Shaping a nanobody against an ASCH domain protein

An aspartate sits right beside a tryptophan in one loop of the target, an ASCH domain-containing protein from an unclassified Desulfovibrio. Together with a nearby helical stretch, that loop presents a nanobody with a mix of acidic groups, aromatic rings and exposed backbone.

Target sequence: MILPTISIMQPWPYAIFHLGKDFENRSWRLPPQYDGVPVLIHTGKKVDKPGLMYLNLEAGFTIPSDLPLGGIVGFAVFTIQCGRRRTSDWAAHGLHNWPIVASGELPFHPCKGSLGFFKVSYPHPLPEEVYVNRY

Starting nanobody: DVQLQESGGGSVQAGGSLTLSCTASGLNVKLYSMGWYRQAPGKERELIATITGAGSIKYKDSVQGRFIITRDNTGDNTKSTVTLQMNRLKPEDTAVYYCNTEKSYFGYETWGQGTRVTVSS

Predicted structure:
């Protein structure tokens, strides 16, 4: 199935799937065509080391040493939030905050990433949550 | 948003003890380091103790050995209570004491309203 995809550096997909991270923070607004649409999460081969050190050493989360890199790791559903509002501890000051209303890990699929939103042919079965756009 | 609730404070004689308490409420309070600051009349606000979400502690030299900071989080990480046990108080400890959440990785900080501590000689 061909789905829209966005790249997010580890460990932030792990935080989305396992630590309750419910906002994605970007310097640009969520394009309206992706509002409420299932989006694959791709991760590149590089890790955000400052983010990893913060989550592990300051916040005290246990982060696996073998996080998947270089492919599709899951999905998320983002929504457009009306107005500027801090409704989560994961929403960064000074950025556009995209609420995450659904997410989940998927079987790993190696692929190249791209800037912004791009399309990926995902070869594995998808959970029911991905087929329902009303999350 | 983190919400802060401070308690404690008041007047004691030199050599006495007081306990200050600060409860932070949020969605995931482990994301925040918490600190105690104080401001004496005519002085700048100074950091006296910090404790991270992971439990790492630092003290200002002038309070080391006399003050004890502890932190207790609920199991779901929606509340963190930070306690400052102040022992062997001196008149020089007289100040307004402030709890805060330190500026987080995500760029936010929150300050309490302050609680007055007076140490009489």
């Amino acid at each position: 199935m061909i789905l829209p995809t966005i790249s997010i550096m580890q460990p932030w997909p792990y935080a989305i799937f396992h630590l309750g991270k419910d906002f994605e923070n970007r310097s640009w607004r969520l394009p309206p065509q992706y509002d409420g649409v299932p989006v694959l999460i791709h991760t590149g081969k590089k890790v955000d080391k400052p983010g990893l050190m913060y989550l592990n050493l300051e916040a005290g989360f246990t982060i696996p040493s073998d996080l998947p890199l270089g492919g599709i790791v899951g999905f998320a559903v983002f929504t457009i939030q009306c107005g500027r509002r801090r409704t989560s501890d994961w929403a960064a000051h000074g950025l556009h905050n995209w609420p995450i209303v659904a997410s989940g890990e998927l079987p790993f699929h190696p692929c190249k990433g791209s800037l912004g939103f791009f399309k990926v042919s995902y070869p594995h079965p998808l959970p029911e949550e991905v087929y329902v756009n009303r999350y | 948003d983190v919400q802060l609730q401070e308690s404690g404070g008041g007047s004691v004689q030199a050599g006495g003890s007081l306990t200050l308490s600060c409860t932070a409420s949020g969605l995931n309070v482990k994301l925040y380091s918490m600190g105690w600051y104080r401001q004496a009349p005519g002085k700048e606000r100074e950091l006296i103790a910090t404790i991270t979400g992971a439990g790492s502690i630092k003290y200002k030299d002038s309070v080391q050995g006399r003050f004890i900071i502890t932190r207790d989080n609920t199991g779901d990480n929606t509340k963190s209570t930070v306690t400052l046990q102040m022992n062997r108080l001196k008149p020089e400890d007289t100040a307004v004491y402030y709890c805060n959440t330190e500026k987080s990785y995500f760029g936010y900080e929150t300050w309490g309203q302050g609680t007055r501590v007076t140490v009489s000689s």

In the starting model, the binder's CDR1 loop gathers around that aspartate, target D89. CDR2 pairs its backbone with that of target E58, while CDR3 lays aromatic side chains against target residues including W12, Y54 and H93.

Each mutant is made from the reference, the best design so far, and compared with it. The structures and effects described here are all computed predictions, and none has been checked in the lab.

Mutant 1. With T52V+G53A in CDR2, predicted affinity falls sharply. In the reference, binder T52 only grazes target E58, while binder G53 shares a backbone-to-backbone hydrogen bond with it. The mutant has no reliable bound structure. One swap removes a hydroxyl and the other adds bulk to the loop, but this pair alone cannot separate their effects.

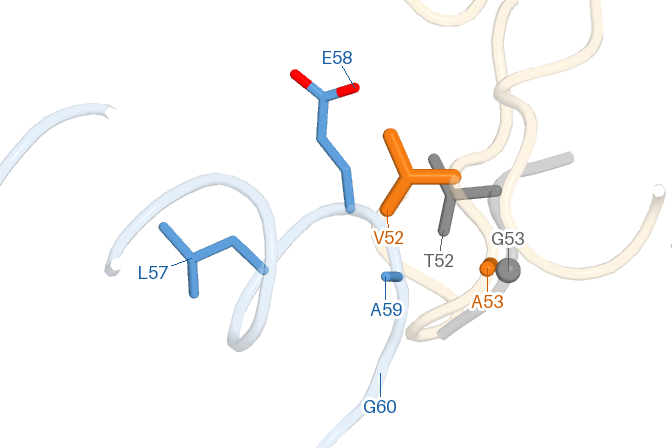
Binder swaps T52V+G53A near target L57, E58, A59 and G60, with old side chains in gray, new ones in orange and target residues in blue. Each close-up shows one of several predicted models, with close polar atoms joined by dashes; some don't hold up in repeat predictions, and the text doesn't count them.

Mutant 2. G53A alone sends predicted affinity steeply down, so the alanine is enough to do the damage. No dependable binding arrangement replaces the one in which glycine bonds to target E58. Alanine has the same backbone groups, which suggests that its methyl either lacks room or disfavors a loop shape that glycine adopts easily.

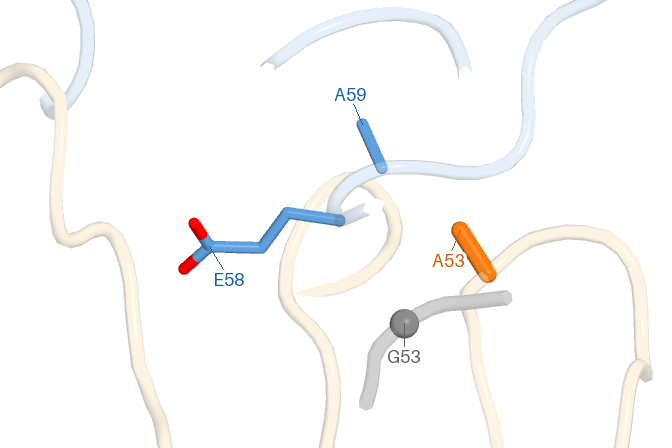
Binder swap G53A beside target E58 and A59.

Mutant 3. N28L+Y108V changes CDR1 and CDR3 together, and predicted affinity rises. Binder L28 keeps the asparagine's backbone hydrogen bond to target D89 and adds contact with target W90, a natural partner for a nonpolar side chain. Binder V108 still touches target H93, but gives up the tyrosine's contacts with target A91 and A92, including a hydrogen bond to the A91 backbone. The leucine may outweigh those losses, though neither swap is tested alone. Both carry forward into the new reference.

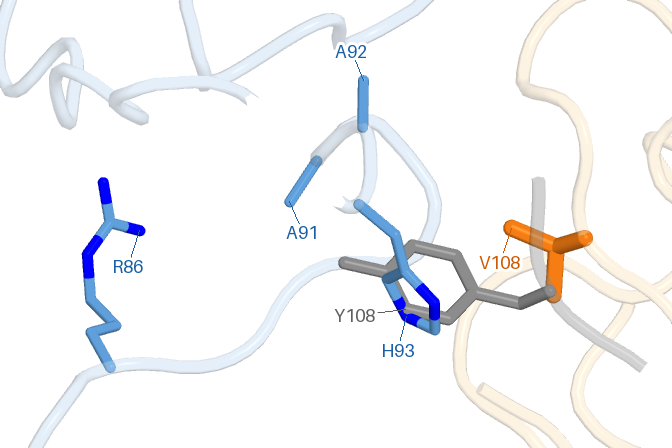
Binder swap Y108V with target R86, A91, A92 and H93.

Mutant 4. G53A is tried on the updated reference, and predicted affinity falls a long way. Where glycine pairs with the backbone of target E58, alanine again leaves the complex unresolved. The swaps in the other two loops evidently do not make up for it.

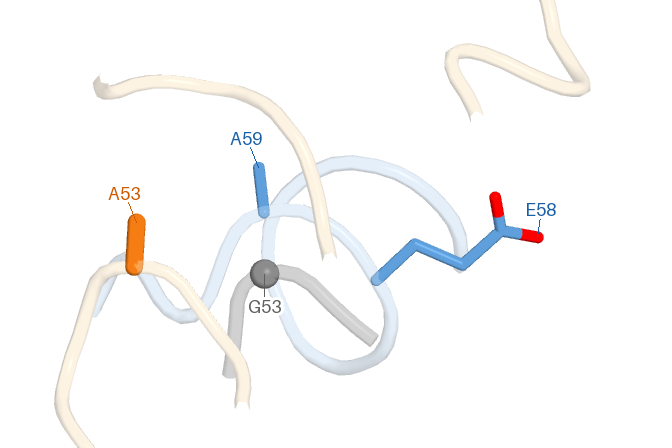
Binder swap G53A in CDR2, next to target E58 and A59.

Mutant 5. L31K, in CDR1, brings a large fall in predicted affinity. Binder L31 nestles against target Y54, D89 and W90, and its backbone hydrogen-bonds to that tyrosine. The lysine version cannot be placed with confidence. Despite the acidic residue nearby, putting a charge between aromatic rings probably costs more than a salt bridge could repay.

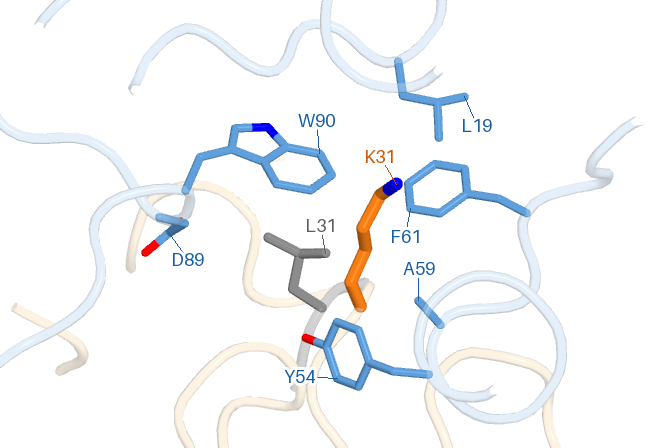
Binder swap L31K, overlaid on the reference pose, among target Y54, F61, D89 and W90.

Mutant 6. Predicted affinity rises with V29Y, also in CDR1. Neither valine nor tyrosine holds a lasting contact with the target here, so direct contacts do not explain the gain. Nearby, binder L28 gains packing against target D89, binder L27 loses its backbone hydrogen bond to that aspartate, and binder K30 stops resting on target G60. The larger ring may reshape the loop. This mutant becomes the reference.

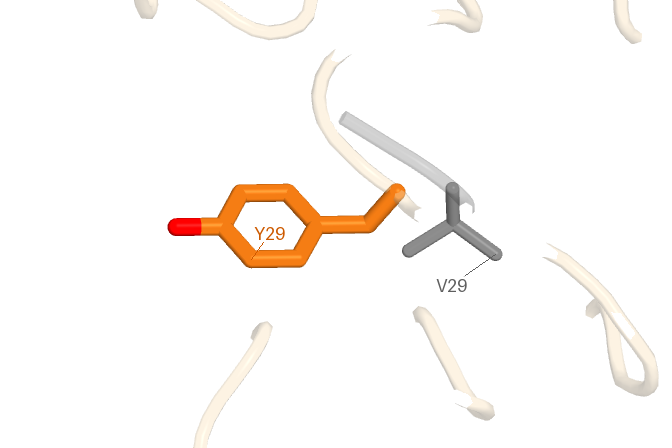
Binder swap V29Y, with no target residue close enough to be drawn.

Mutant 7. Pairing L28R+Y105P makes predicted affinity fall heavily. In the reference, binder L28 lies against target D89 and W90. Binder Y105, in CDR3, spreads over target W12, D48, P50, G51 and Y54 and hydrogen-bonds to D48. The mutant yields no trustworthy complex. Arginine puts charge at a partly nonpolar contact, while proline removes a broad aromatic surface and constrains the backbone, so either could be responsible.

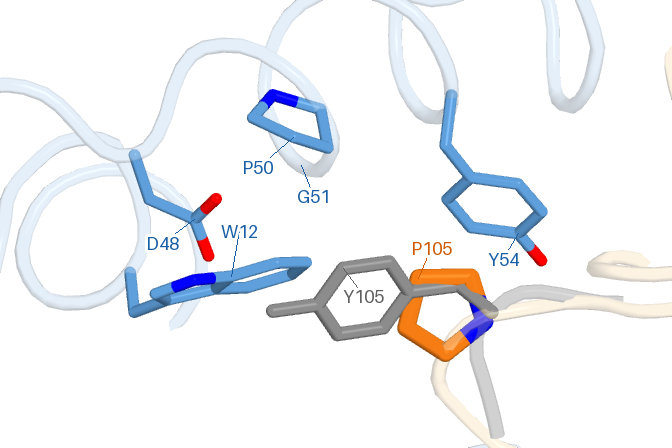
Binder swap Y105P with target W12, D48, P50, G51 and Y54.

Mutant 8. G26S+F106W, spanning CDR1 and CDR3, lowers predicted affinity greatly. Binder W106 still reaches target W12, Y54, W90 and A92, but lacks the phenylalanine's contact with target A91 and its backbone hydrogen bond with target H93. Binder S26 loses the glycine's faint touch on target D89, and binder K103 no longer leans on that aspartate. The bulkier indole may push CDR3 out of register, although the serine could also contribute.

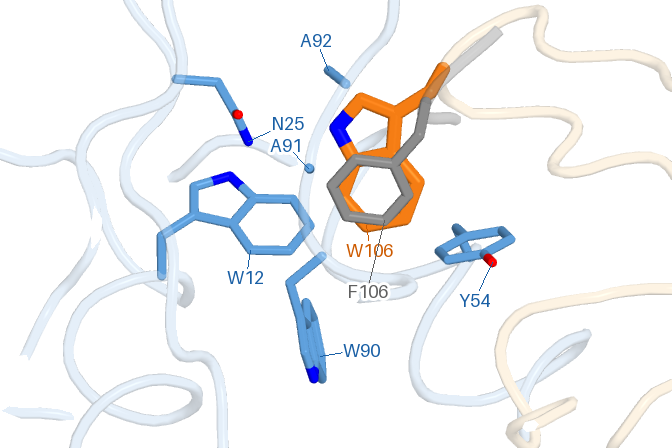
Binder swap F106W among target W12, N25, Y54, W90, A91 and A92.

Mutant 9. With L31I, predicted affinity falls far below that of the reference. Leucine's fit against target Y54, D89 and W90 gives way to an uncertain placement of the whole binder. Isoleucine is the same size and similarly greasy, but branches closer to the backbone. Taken with the lysine result, this suggests that the site selects for shape as well as hydrophobicity.

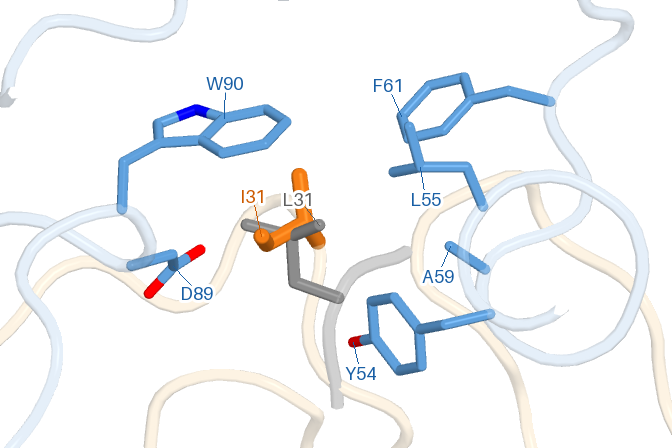
Binder swap L31I surrounded by target Y54, L55, A59, F61, D89 and W90.

Mutant 10. The CDR1 swap Y32L causes a steep fall in predicted affinity. Binder Y32 both rests against target D89 and hydrogen-bonds to it, and a tyrosine hydroxyl is a good donor for a carboxylate. Leucine offers neither that hydroxyl nor a flat ring, which may be why no convincing bound structure emerges.

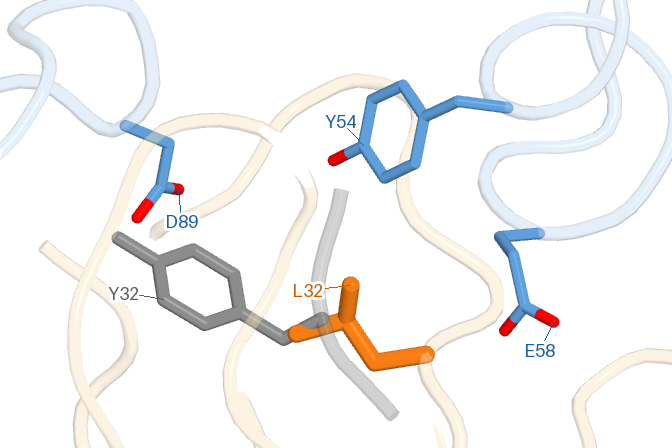
Binder swap Y32L near target Y54, E58 and D89.

Mutant 11. Predicted affinity falls sharply with Y105D. Of the tyrosine's target partners, W12, D48, P50, G51 and Y54, the aspartate retains only Y54, and the hydrogen bond to D48 disappears. The new side chain seems too short to cover this patch, and its negative charge may be unwelcome near target D48.

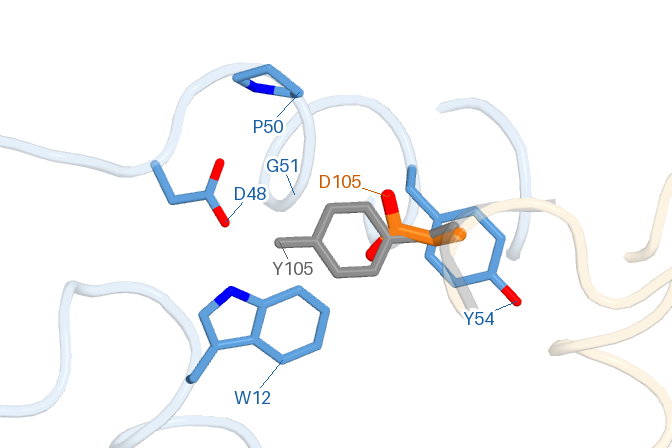
Binder swap Y105D facing target W12, D48, P50, G51 and Y54.

Mutant 12. V108D, further along CDR3, takes predicted affinity far down. Binder V108 only brushes target A91 and H93 in the current reference, so lost contacts hardly explain why the mutant finds no settled position. The cost of partly burying a charge, or a change in loop shape, could be the cause.

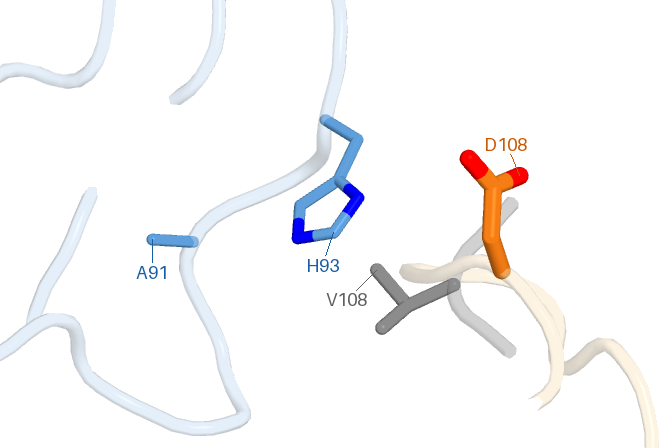
Binder swap V108D beside target A91 and H93.

Mutant 13. For G26S+K103R, predicted affinity falls by a wide margin. In CDR3, binder R103 does what the lysine does, touching target D89 and hydrogen-bonding to the backbone of target D89 and A91. Binder S26 even adds a hydrogen bond to target D89, while binder Y105 loses its packing against target D48. These modest changes leave the size of the fall unexplained. Both mutants containing G26S fare badly, which makes it a suspect, but neither isolates it.

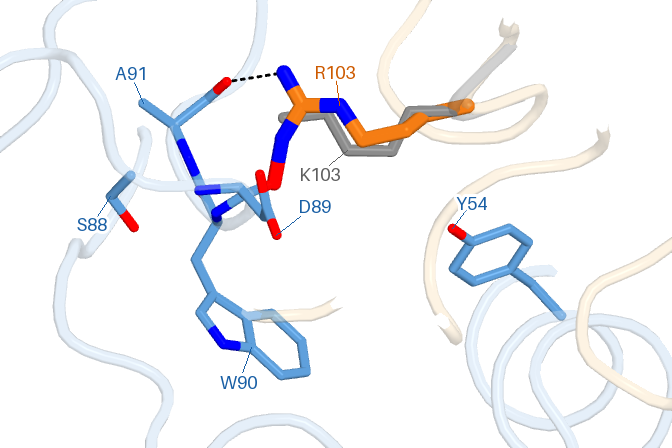
Binder swap K103R with target Y54, S88, D89, W90 and A91.

Mutant 14. Y32N produces a large fall in predicted affinity. The tyrosine's hold on target D89 is replaced by a complex too uncertain to interpret. Asparagine can donate a hydrogen bond, but is much shorter. Since leucine also does poorly here, the position probably needs tyrosine's combination of reach, ring and hydroxyl.

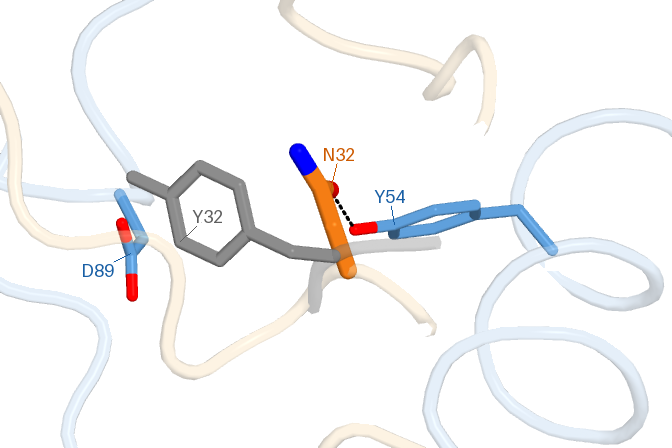
Binder swap Y32N next to target Y54 and D89.

Mutant 15. With F106T, predicted affinity falls, though less drastically than in the other losses. Binder T106 touches only target A92, giving up target W12, Y54, W90 and A91 as well as the backbone hydrogen bond with target H93. Binder Y105 also stops packing against target D48. A small polar side chain apparently leaves this aromatic pocket underfilled.

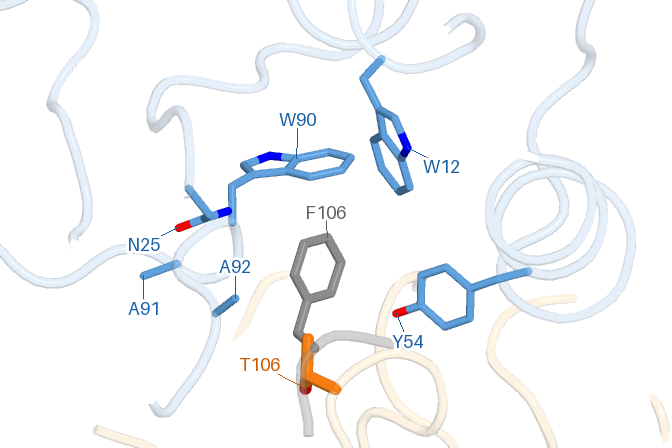
Binder swap F106T among target W12, N25, Y54, W90, A91 and A92.

The best design overall is mutant 6, which carries N28L+V29Y+Y108V. Its predicted affinity is far above that of the starting nanobody, and its interface is modelled with confidence.

Final sequence: DVQLQESGGGSVQAGGSLTLSCTASGLLYKLYSMGWYRQAPGKERELIATITGAGSIKYKDSVQGRFIITRDNTGDNTKSTVTLQMNRLKPEDTAVYYCNTEKSYFGVETWGQGTRVTVSS

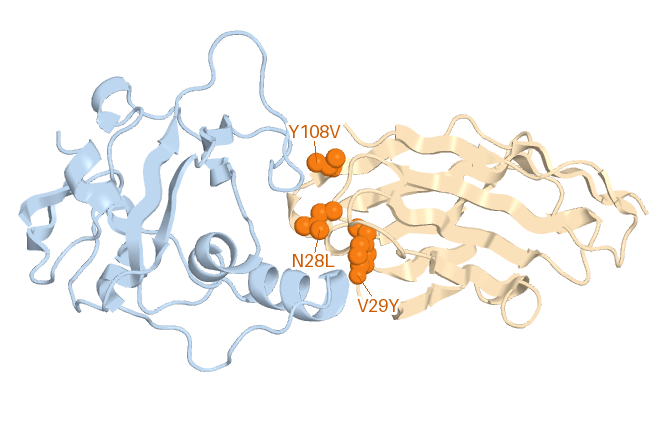
The whole final complex, with the target in pale blue, the binder in pale orange and the side chains that differ from the start as orange spheres.

What does this target want from a binder? The predictions favor well-fitted nonpolar surfaces against target W12, Y54 and W90. On the binder, that means leucine at 31, a broad tyrosine at 105 that also reaches target D48, and phenylalanine at 106 with its backbone paired to target H93. Leucine at 28 with valine at 108 is favored as a pair, and tyrosine at 29 seems to help indirectly.

Around that core, the predictions favor hydrogen bonds to the target's acidic residues. Binder Y32 and K103 and the backbone of binder L28 engage target D89. Binder S104 and the backbones of binder G53 and A54 engage target E58, with position 53 best left as glycine.

The models argue against even a methyl at binder position 53, lysine or isoleucine at 31, shorter side chains at 32, aspartate at 105 or 108, and threonine at 106. G26S, L28R, K103R, Y105P and F106W appear only in losing pairs, so they call for caution, although their individual effects remain unknown.